# Varying a helical minibinder against a cAMP receptor protein

Target, a cAMP receptor protein from Planctomycetota (possibly a single domain): MSDDRVELLRRMPAFGGLKPESLQLLLSESTQMHTAAGEYFFHEGDRGDCVYILESGSVTVQRIWHDQTFALGHLGPGDCFGEMALIDFCPRSASVYAESDCQTIQIPTRSLGILLRNDVEQYAMIMMNLGREVSRRLRVADDALFQLRHAGTAGAACS

Starting binder, 69 residues: SIEELIDLLKKFAKKNPKYLFAAGFAMYIAAKNGLFKYVKQADEYLQKAADRGNKDAEEVLKLHRRRFQ

This is the structural model for those sequences.
């Protein structure tokens, strides 16, 4: 049970390379949540105070552009969403809703403050991991946009 | 607070330069969200990380300069 969730965290982009103790600390502050099919976890523009790890079920990530909804992707067990809230001072960059009944782990952003006080190196690793993920998403977006047309980069990274 | 966080990351990166990107990225995010006092420092830390071979710092630095320069 806790070992399974530790392995889920280890696979997340934000938490790669963290000590088991750090992952256990994040889990000790976490809560489990059920979300019914058709319900939203959050909407674009909301203030975020937690990150979600999907244990079971499936979710859709979507954005609104000119009054139209666009599905950006689908996530399944083992995926995370809302992870930029760990360092993000921006509102949620997308809406996420449950395609099916979902079980999730919610990790509050306050857990980073606890981790920082206990082990600043582990916190620095999370920051580096998130920076790498931003860089990776920009390279993917830039490549796709170059194939179609040329467009900006900073907003895509926040998305 | 993000400012306390940045201060701690800067101190840590001073002793362990492999974490320059952590500090630079935190300042980049802060500047992007309106804390403009970090614009110059983010550039400096991201540049130092890039100079040490950090490819992710190179990419974030391009974004930073495009946004603020």
């Amino acid at each position: 049970m806790s070992d399974d969730r530790v392995e889920l965290l280890r696979r997340m982009p934000a938490f790669g390379g963290l000590k088991p103790e750090s992952l256990q600390l994040l889990l000790s502050e976490s809560t489990q949540m059920h979300t019914a099919a058709g319900e939203y976890f959050f909407h674009e523009g909301d203030r975020g105070d937690c990150v979600y790890i999907l244990e079971s079920g499936s979710v859709t990530v979507q954005r609104i552009w000119h009054d139209q909804t666009f599905a950006l992707g689908h996530l399944g067990p083992g995926d995370c969403f809302g992870e930029m809230a760990l360092i993000d001072f921006c509102p949620r960059s997308a809406s996420v809703y449950a395609e099916s009944d979902c079980q999730t782990i919610q990790i509050p952003t306050r857990s980073l403050g606890i981790l920082l006080r206990n082990d600043v190196e582990q916190y620095a690793m999370i920051m580096m991991n998130l920076g790498r993920e931003v860089s990776r998403r920009l390279r993917v977006a830039d490549d796709a946009l170059f194939q179609l047309r040329h467009a900006g980069t900073a907003g895509a990274a926040c998305s | 607070s993000i400012e306390e966080l940045i201060d701690l990351l800067k101190k840590f990166a001073k002793k362990n330069p492999k974490y320059l990107f952590a500090a630079g990225f935190a300042m980049y995010i802060a500047a992007k969200n309106g804390l403009f006092k970090y614009v110059k420092q983010a550039d400096e830390y991201l540049q130092k990380a890039a100079d040490r071979g950090n490819k992710d710092a190179e990419e974030v630095l391009k974004l930073h300069r495009r946004r603020f320069q």

The site was mostly helical, running from target Leu116 to Asp142, with a loop around Ile87 to Cys90 alongside. Binder helix 1 lay against target Leu116, Val120 and Tyr123. Helix 2 covered the largely nonpolar middle, from Ala124 to Val134, and helix 4 faced a more polar stretch carrying Arg132, Ser135 and Arg139. Residues numbered above 69 here always belong to the target, and every edit was to the binder.

Nothing was measured at the bench: the structures and all effects on binding came from a model. Each variant was built on and compared with the baseline, meaning the best design up to that point.

## The polar stretch and the central helix

The first variant changed binder Glu59 to Asn in helix 4, where the glutamate had rested against target Ser135 and Arg139. Predicted affinity rose sharply, and this became the baseline. Asn59 hydrogen-bonded to Ser135 and touched Leu138, while binder Phe25 lost contact with Met127. The glutamate had formed no salt bridge with Arg139, so a shorter amide able to pair with the serine hydroxyl probably made better use of the position.

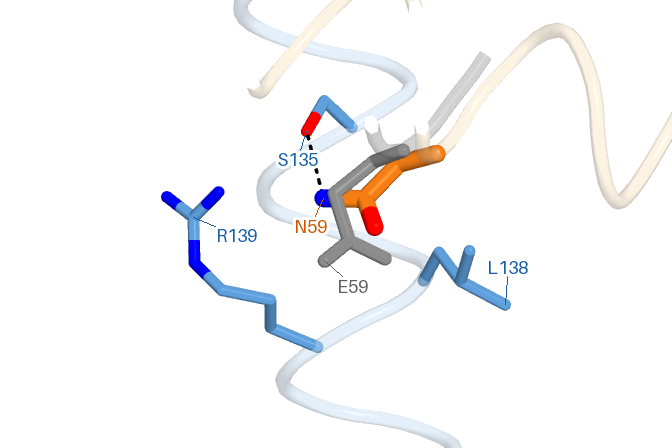
Glu59 to Asn beside target Ser135, Leu138 and Arg139, with the old side chain gray, the new one orange and target residues blue. Dashes in these pictures mark polar contacts in a single prediction; the description keeps to bonds found in a majority of the models.

Next came Leu5 to Tyr, Ala22 to Ile and Asp56 to Asn. Leu5 had touched target Leu116, and Ala22 had sat against Ala124 and Met128. Asp56 had formed salt bridges with Arg132 and Arg139 and a hydrogen bond with Ser135. The combination was predicted to destabilize the complex severely and was dropped. The model could not place the binder reliably, leaving no contacts to interpret, though a branched isoleucine may have been too bulky for the alanine's space.

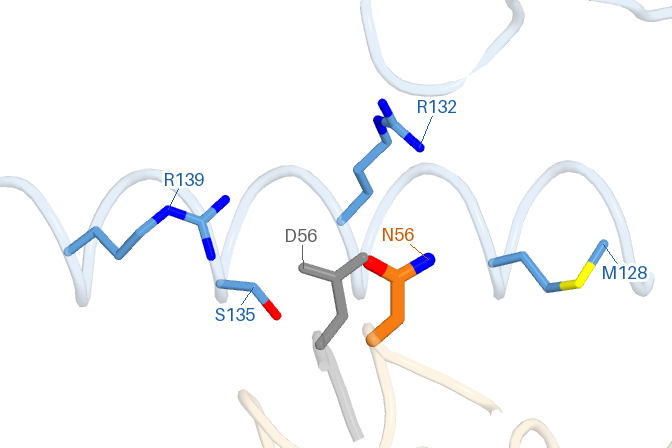
Asp56 to Asn, with target Met128, Arg132, Ser135 and Arg139.

The same three positions, starting from the same contacts, then took Leu5 to Asp, Ala22 to Glu and Asp56 to Glu. Predicted affinity fell steeply, so the baseline stood. The binder shifted, forming salt bridges from Asp5 to target Arg117 and from Lys18 to Glu121, but Glu56 lacked the aspartate's salt bridges and hydrogen bond. Glu22 lay against Ala124 and Met127, where burying a charge was probably costly.

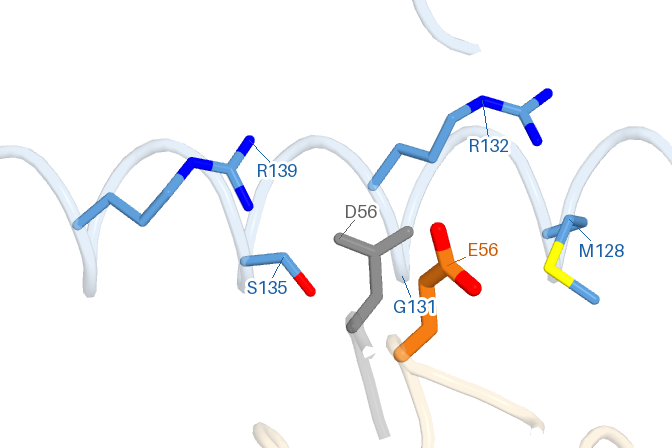
Asp56 to Glu among target Met128, Gly131, Arg132, Ser135 and Arg139.

## Helix 1 and the target loop

Three edits were combined in helix 1: Leu5 to Ala, Leu8 to Glu and Phe12 to Leu. Both leucines had contacted target Leu116, and the phenylalanine had covered Val120, Glu121 and Ala124. This set was predicted to stabilize the complex, and all three edits were carried forward.

Ala5 now met Tyr123, Glu8 stayed on Leu116, and Leu12 kept Val120 and Glu121. Binder Phe25 regained Met127, while Tyr19 lost its hydrogen bond to Glu121 and its contact with Met125. Smaller side chains may have let the helices settle better, although no single edit could be credited.

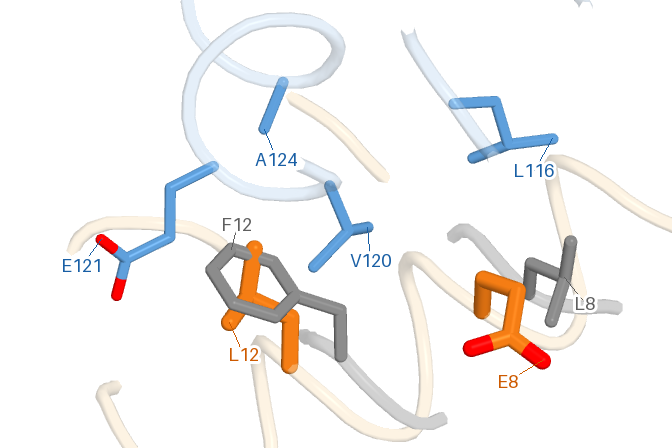
Phe12 to Leu and Leu8 to Glu, facing target Leu116, Val120, Glu121 and Ala124.

The next variant carried Glu8 to Ala, Asn33 to Gln and Val39 to Ile. Glu8 had touched target Leu116 and Asn33 the loop residue Cys90, whereas Val39, in helix 3, had no consistent partner. Predicted affinity hardly moved, and the edits were not kept. Gln33 hydrogen-bonded to Asp88, Ala8 only grazed Leu116 and Val120, and Ile39 stayed off the interface. An exposed hydrogen bond competes with water, which may explain the lack of gain.

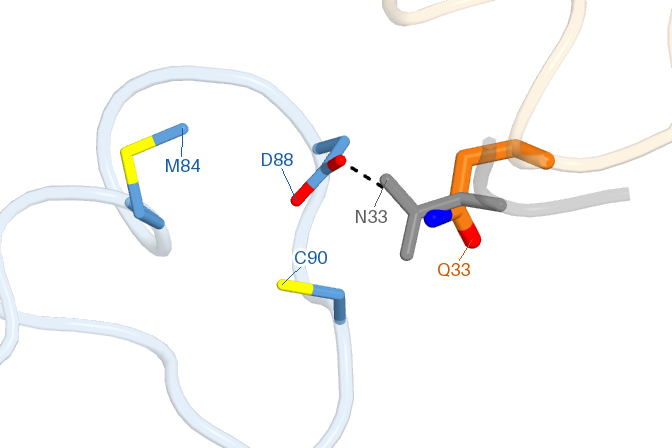
Asn33 to Gln near target Met84, Asp88 and Cys90.

Lys18 to Ile and Ile29 to Thr were then paired with Asp56 to Asn. Lys18 had brushed target Met128, Ile29 had leaned on Ile87, and Asp56 had engaged Ser135 and both arginines. The complex was predicted to be about as stable as the baseline, which was retained. Ile18 and Thr29 kept the old contacts. Asn56 lost the salt bridges but still hydrogen-bonded to Ser135, suggesting that the charge was dispensable.

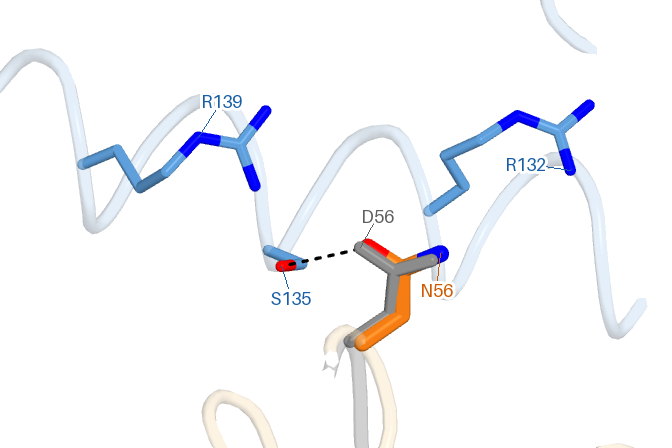
Asp56 to Asn opposite target Arg132, Ser135 and Arg139.

## The nonpolar middle and its flanks

Binder Phe21, which lay over target Met128 and Gly131, was changed to Trp on its own. Predicted affinity stayed level, and Phe21 remained. The tryptophan covered the same two residues. Glycine leaves an open patch on a helix, which apparently accommodated either ring without rewarding the larger one.

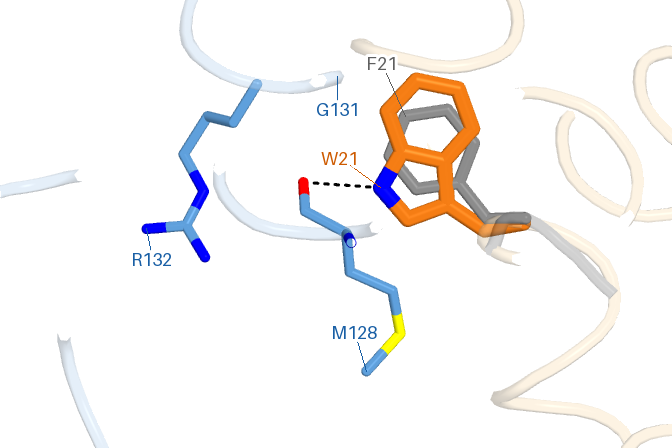
Phe21 to Trp by target Met128, Gly131 and Arg132.

Another variant combined Ile2 to Arg, Leu12 to Gly and Lys32 to Arg. Ile2 had contacted target Ile87, and Leu12 had contacted Val120 and Glu121; Lys32 had no lasting contact. A large fall in predicted affinity ruled it out. Arg2 only skimmed Asp88 and Phe89, and neither Gly12 nor Arg32 held on to the target. Glycine was a likely contributor, since it removes a nonpolar side chain and also tends to loosen a helix.

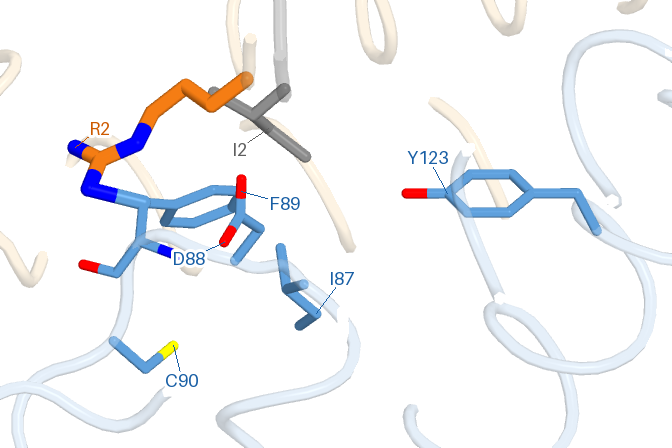
Ile2 to Arg, with target Ile87, Asp88, Phe89, Cys90 and Tyr123.

Ile2 to Asn, Leu12 to Tyr and Asp56 to Glu followed, altering the residues on target Ile87, on Val120 and Glu121, and on the serine and arginines, respectively. These edits were predicted to destabilize the complex greatly and were discarded. Asn2 left the loop, while Tyr12 kept the leucine's partners. Glu56 still touched Arg132 and Ser135 but made neither salt bridges nor a hydrogen bond. Its extra methylene may have misplaced the carboxylate, though the other edits could have shared the blame.

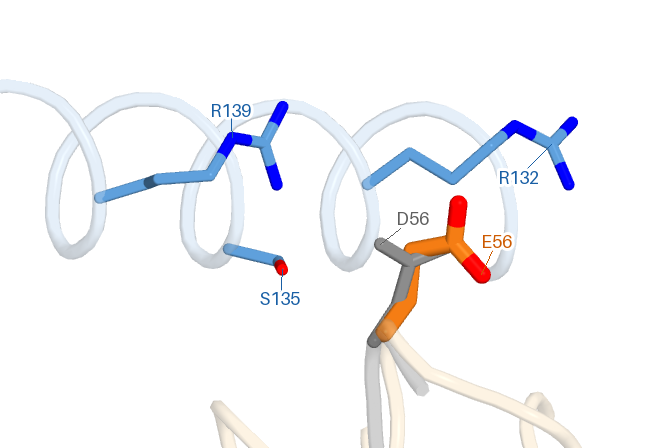
Asp56 to Glu next to target Arg132, Ser135 and Arg139.

The next set was Ile2 to Gln, Tyr19 to Phe and Arg66 to Lys. Ile2 had sat on target Ile87, Tyr19 had spanned Glu121, Ala124 and Met128, and Arg66 had formed a salt bridge with Asp142. Predicted affinity was essentially unchanged, as was the choice of baseline. Gln2 moved to Phe89, Phe19 kept the tyrosine's contacts, and Lys66 lost the bridge. Neither that bridge nor the tyrosine hydroxyl seemed essential.

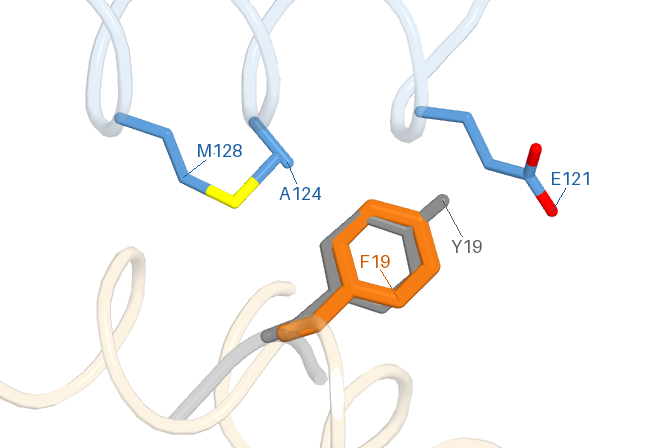
Tyr19 to Phe against target Glu121, Ala124 and Met128.

Leu12 to His, Phe21 to Tyr and Asp56 to Ala were tried together. Leu12 had met target Val120 and Glu121, Phe21 had met Met128 and Gly131, and Asp56 had held Ser135 and the arginines. Predicted affinity fell a long way, and none was kept. Tyr21 added a hydrogen bond to the Gly131 backbone, but His12 retained only Val120, Ala56 scarcely reached Arg132 and Ser135, and binder Asn59 lost Leu138. The missing polar group at 56 and the more polar residue at 12 were both plausible causes.

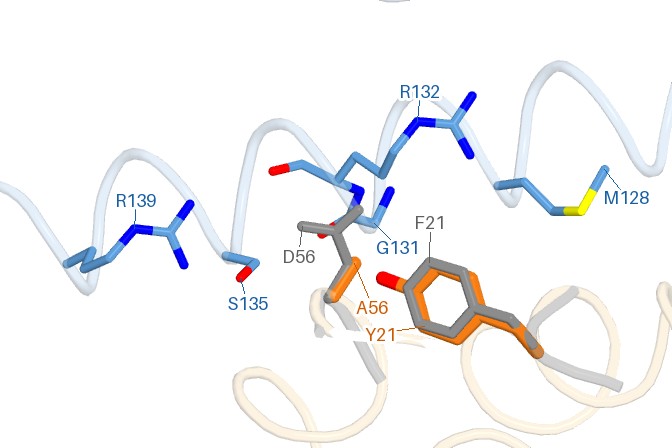
Phe21 to Tyr and Asp56 to Ala, with target Met128, Gly131, Arg132, Ser135 and Arg139.

Ala22 to Met was a single edit, replacing the methyl group that faced target Ala124 and Met128. It was predicted to destabilize the complex strongly, so alanine stayed. Met22 reached Met127 as well, but binder Tyr19 lost Met128. The longer side chain probably crowded two closely fitted helices, which would also fit the earlier results with isoleucine and glutamate here.

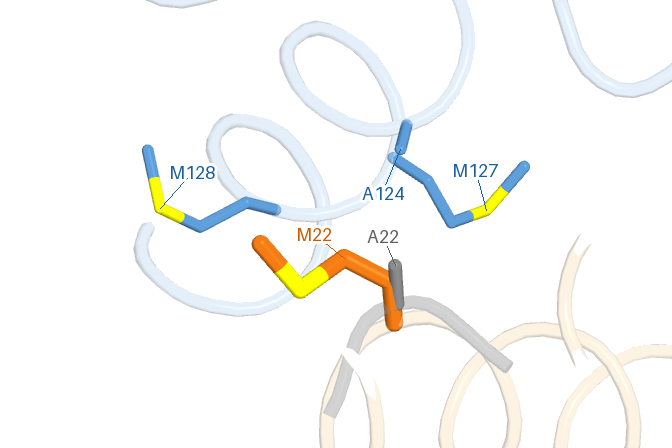
Ala22 to Met facing target Ala124, Met127 and Met128.

## The two ends of the site

In helix 4, binder Leu63, which contacted target Leu138, was changed to Met. Predicted affinity showed no real change, and leucine was retained. Met63 kept Leu138 while binder Asn59 lost it, so either nonpolar side chain seemed adequate to cover that leucine.

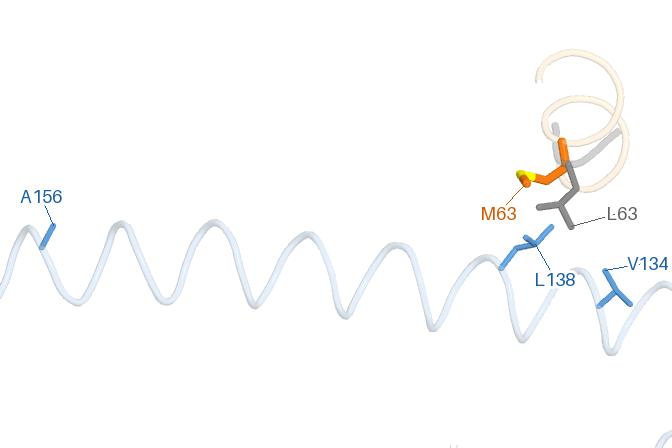
Leu63 to Met, with target Val134, Leu138 and Ala156.

A further variant joined Leu12 to Met, Tyr19 to Val and Leu63 to Ile. Leu12 had touched target Val120 and Glu121, Tyr19 had covered Glu121, Ala124 and Met128, and Leu63 had touched Leu138. Predicted affinity fell, and the baseline held. Met12 and Ile63 preserved their contacts, but Val19 made only glancing contact with Ala124. Losing the ring's reach was the likeliest cause, though it was not tested alone.

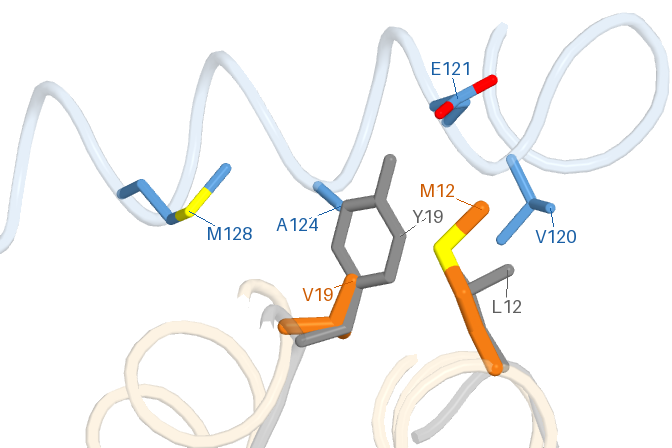
Leu12 to Met and Tyr19 to Val near target Val120, Glu121, Ala124 and Met128.

Ile2 to Leu altered only the branching of the side chain on target Ile87. The predicted stability of the complex was much the same, and the edit was left out. Leu2 traded Ile87 for faint contacts with Asp88 and Tyr123, implying that this loop contact contributed little.

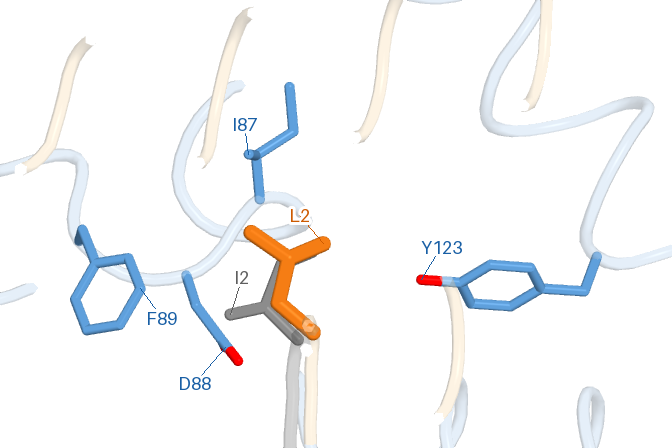
Ile2 to Leu beside target Ile87, Asp88, Phe89 and Tyr123.

Ala5 to Ile enlarged the binder residue resting on target Tyr123. This left predicted affinity about where it was, and Ala5 stayed. Ile5 still touched Tyr123, while binder Glu8 lost Leu116. Position 5 apparently had room for bulk that position 22 lacked.

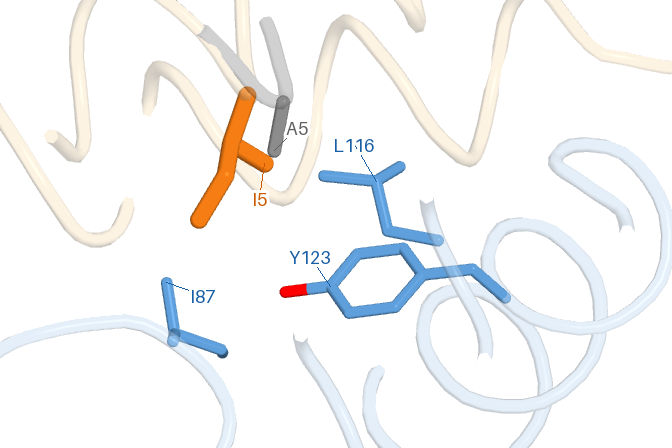
Ala5 to Ile among target Ile87, Leu116 and Tyr123.

## From the middle toward the arginines

Leu12 to Arg, Ala22 to Phe and Arg66 to Lys came next. Leu12 had lain on target Val120 and Glu121, Ala22 had lain on Ala124 and Met128, and Arg66 had paired with Asp142. Predicted affinity dropped heavily, and the variant was rejected. No dependable binding arrangement emerged, so contacts could not explain the result. Given the outcome with methionine, crowding by Phe22 was a reasonable suspicion.

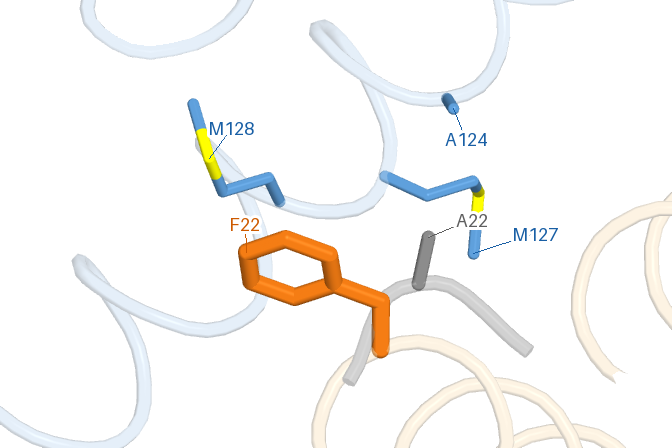
Ala22 to Phe, with target Ala124, Met127 and Met128.

Asn59 to Arg replaced the amide that hydrogen-bonded to target Ser135 and touched Leu138. The edit was predicted to be roughly neutral and was not adopted. Arg59 kept both interactions, despite placing a positive charge near Arg139. Asparagine and arginine both made the serine hydrogen bond that glutamate had lacked, so that bond probably mattered more than charge matching.

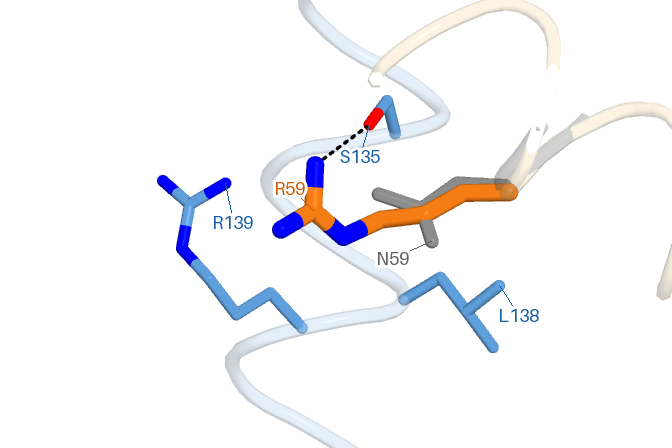
Asn59 to Arg alongside target Ser135, Leu138 and Arg139.

Asp56 to Asn was also made alone, at the residue that bridged target Arg132 and Arg139 and hydrogen-bonded to Ser135. Predicted affinity held steady, and Asp56 stayed. Asn56 gave up both salt bridges but kept the hydrogen bond and its contacts with Arg132 and Ser135. Length and hydrogen bonding therefore seemed more important here than negative charge.

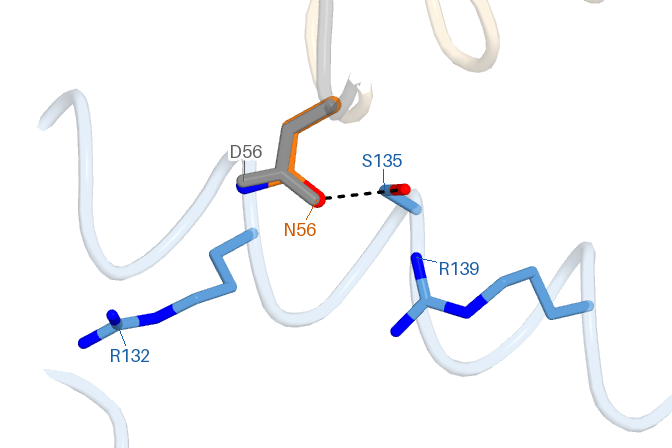
Asp56 to Asn, shown with target Arg132, Ser135 and Arg139.

## The interface as a whole

The best design carried Glu59 to Asn, Leu5 to Ala, Leu8 to Glu and Phe12 to Leu. Its predicted affinity was far above that of the starting binder, and its interface was modelled with confidence.

Its sequence: SIEEAIDELKKLAKKNPKYLFAAGFAMYIAAKNGLFKYVKQADEYLQKAADRGNKDAENVLKLHRRRFQ

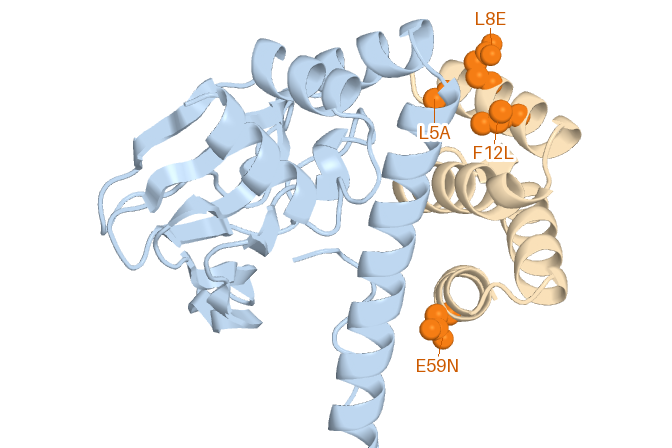
The whole final complex, with the target pale blue, the binder pale orange and side chains that differ from the start as orange spheres.

The predictions favored a close nonpolar fit along binder helix 2, with a small Ala22 against target Ala124 and Met128 and aromatic rings around it. Tyr or Phe served at 19, and Phe or Trp at 21. Phe25 and Leu9 also lay in this core but were never varied. Leucine was the best-supported choice at 12, although that position was always edited with others.

On helix 4, the predictions favored hydrogen bonds to target Ser135, from Asp or Asn at 56 and Asn or Arg at 59, with Leu or Met at 63 covering Leu138. Salt bridges appeared to add little, and binder positions 2, 5, 8, 29, 33 and 66 each accepted some substitution.

The clearest thing to avoid was bulk at 22. Variants with Gly, His, Tyr or Arg at 12, Val at 19, or Glu or Ala at 56 also had lower predicted affinity, though always with other edits present. Glutamate at 59 was disfavored on its own, even with a target arginine next to it.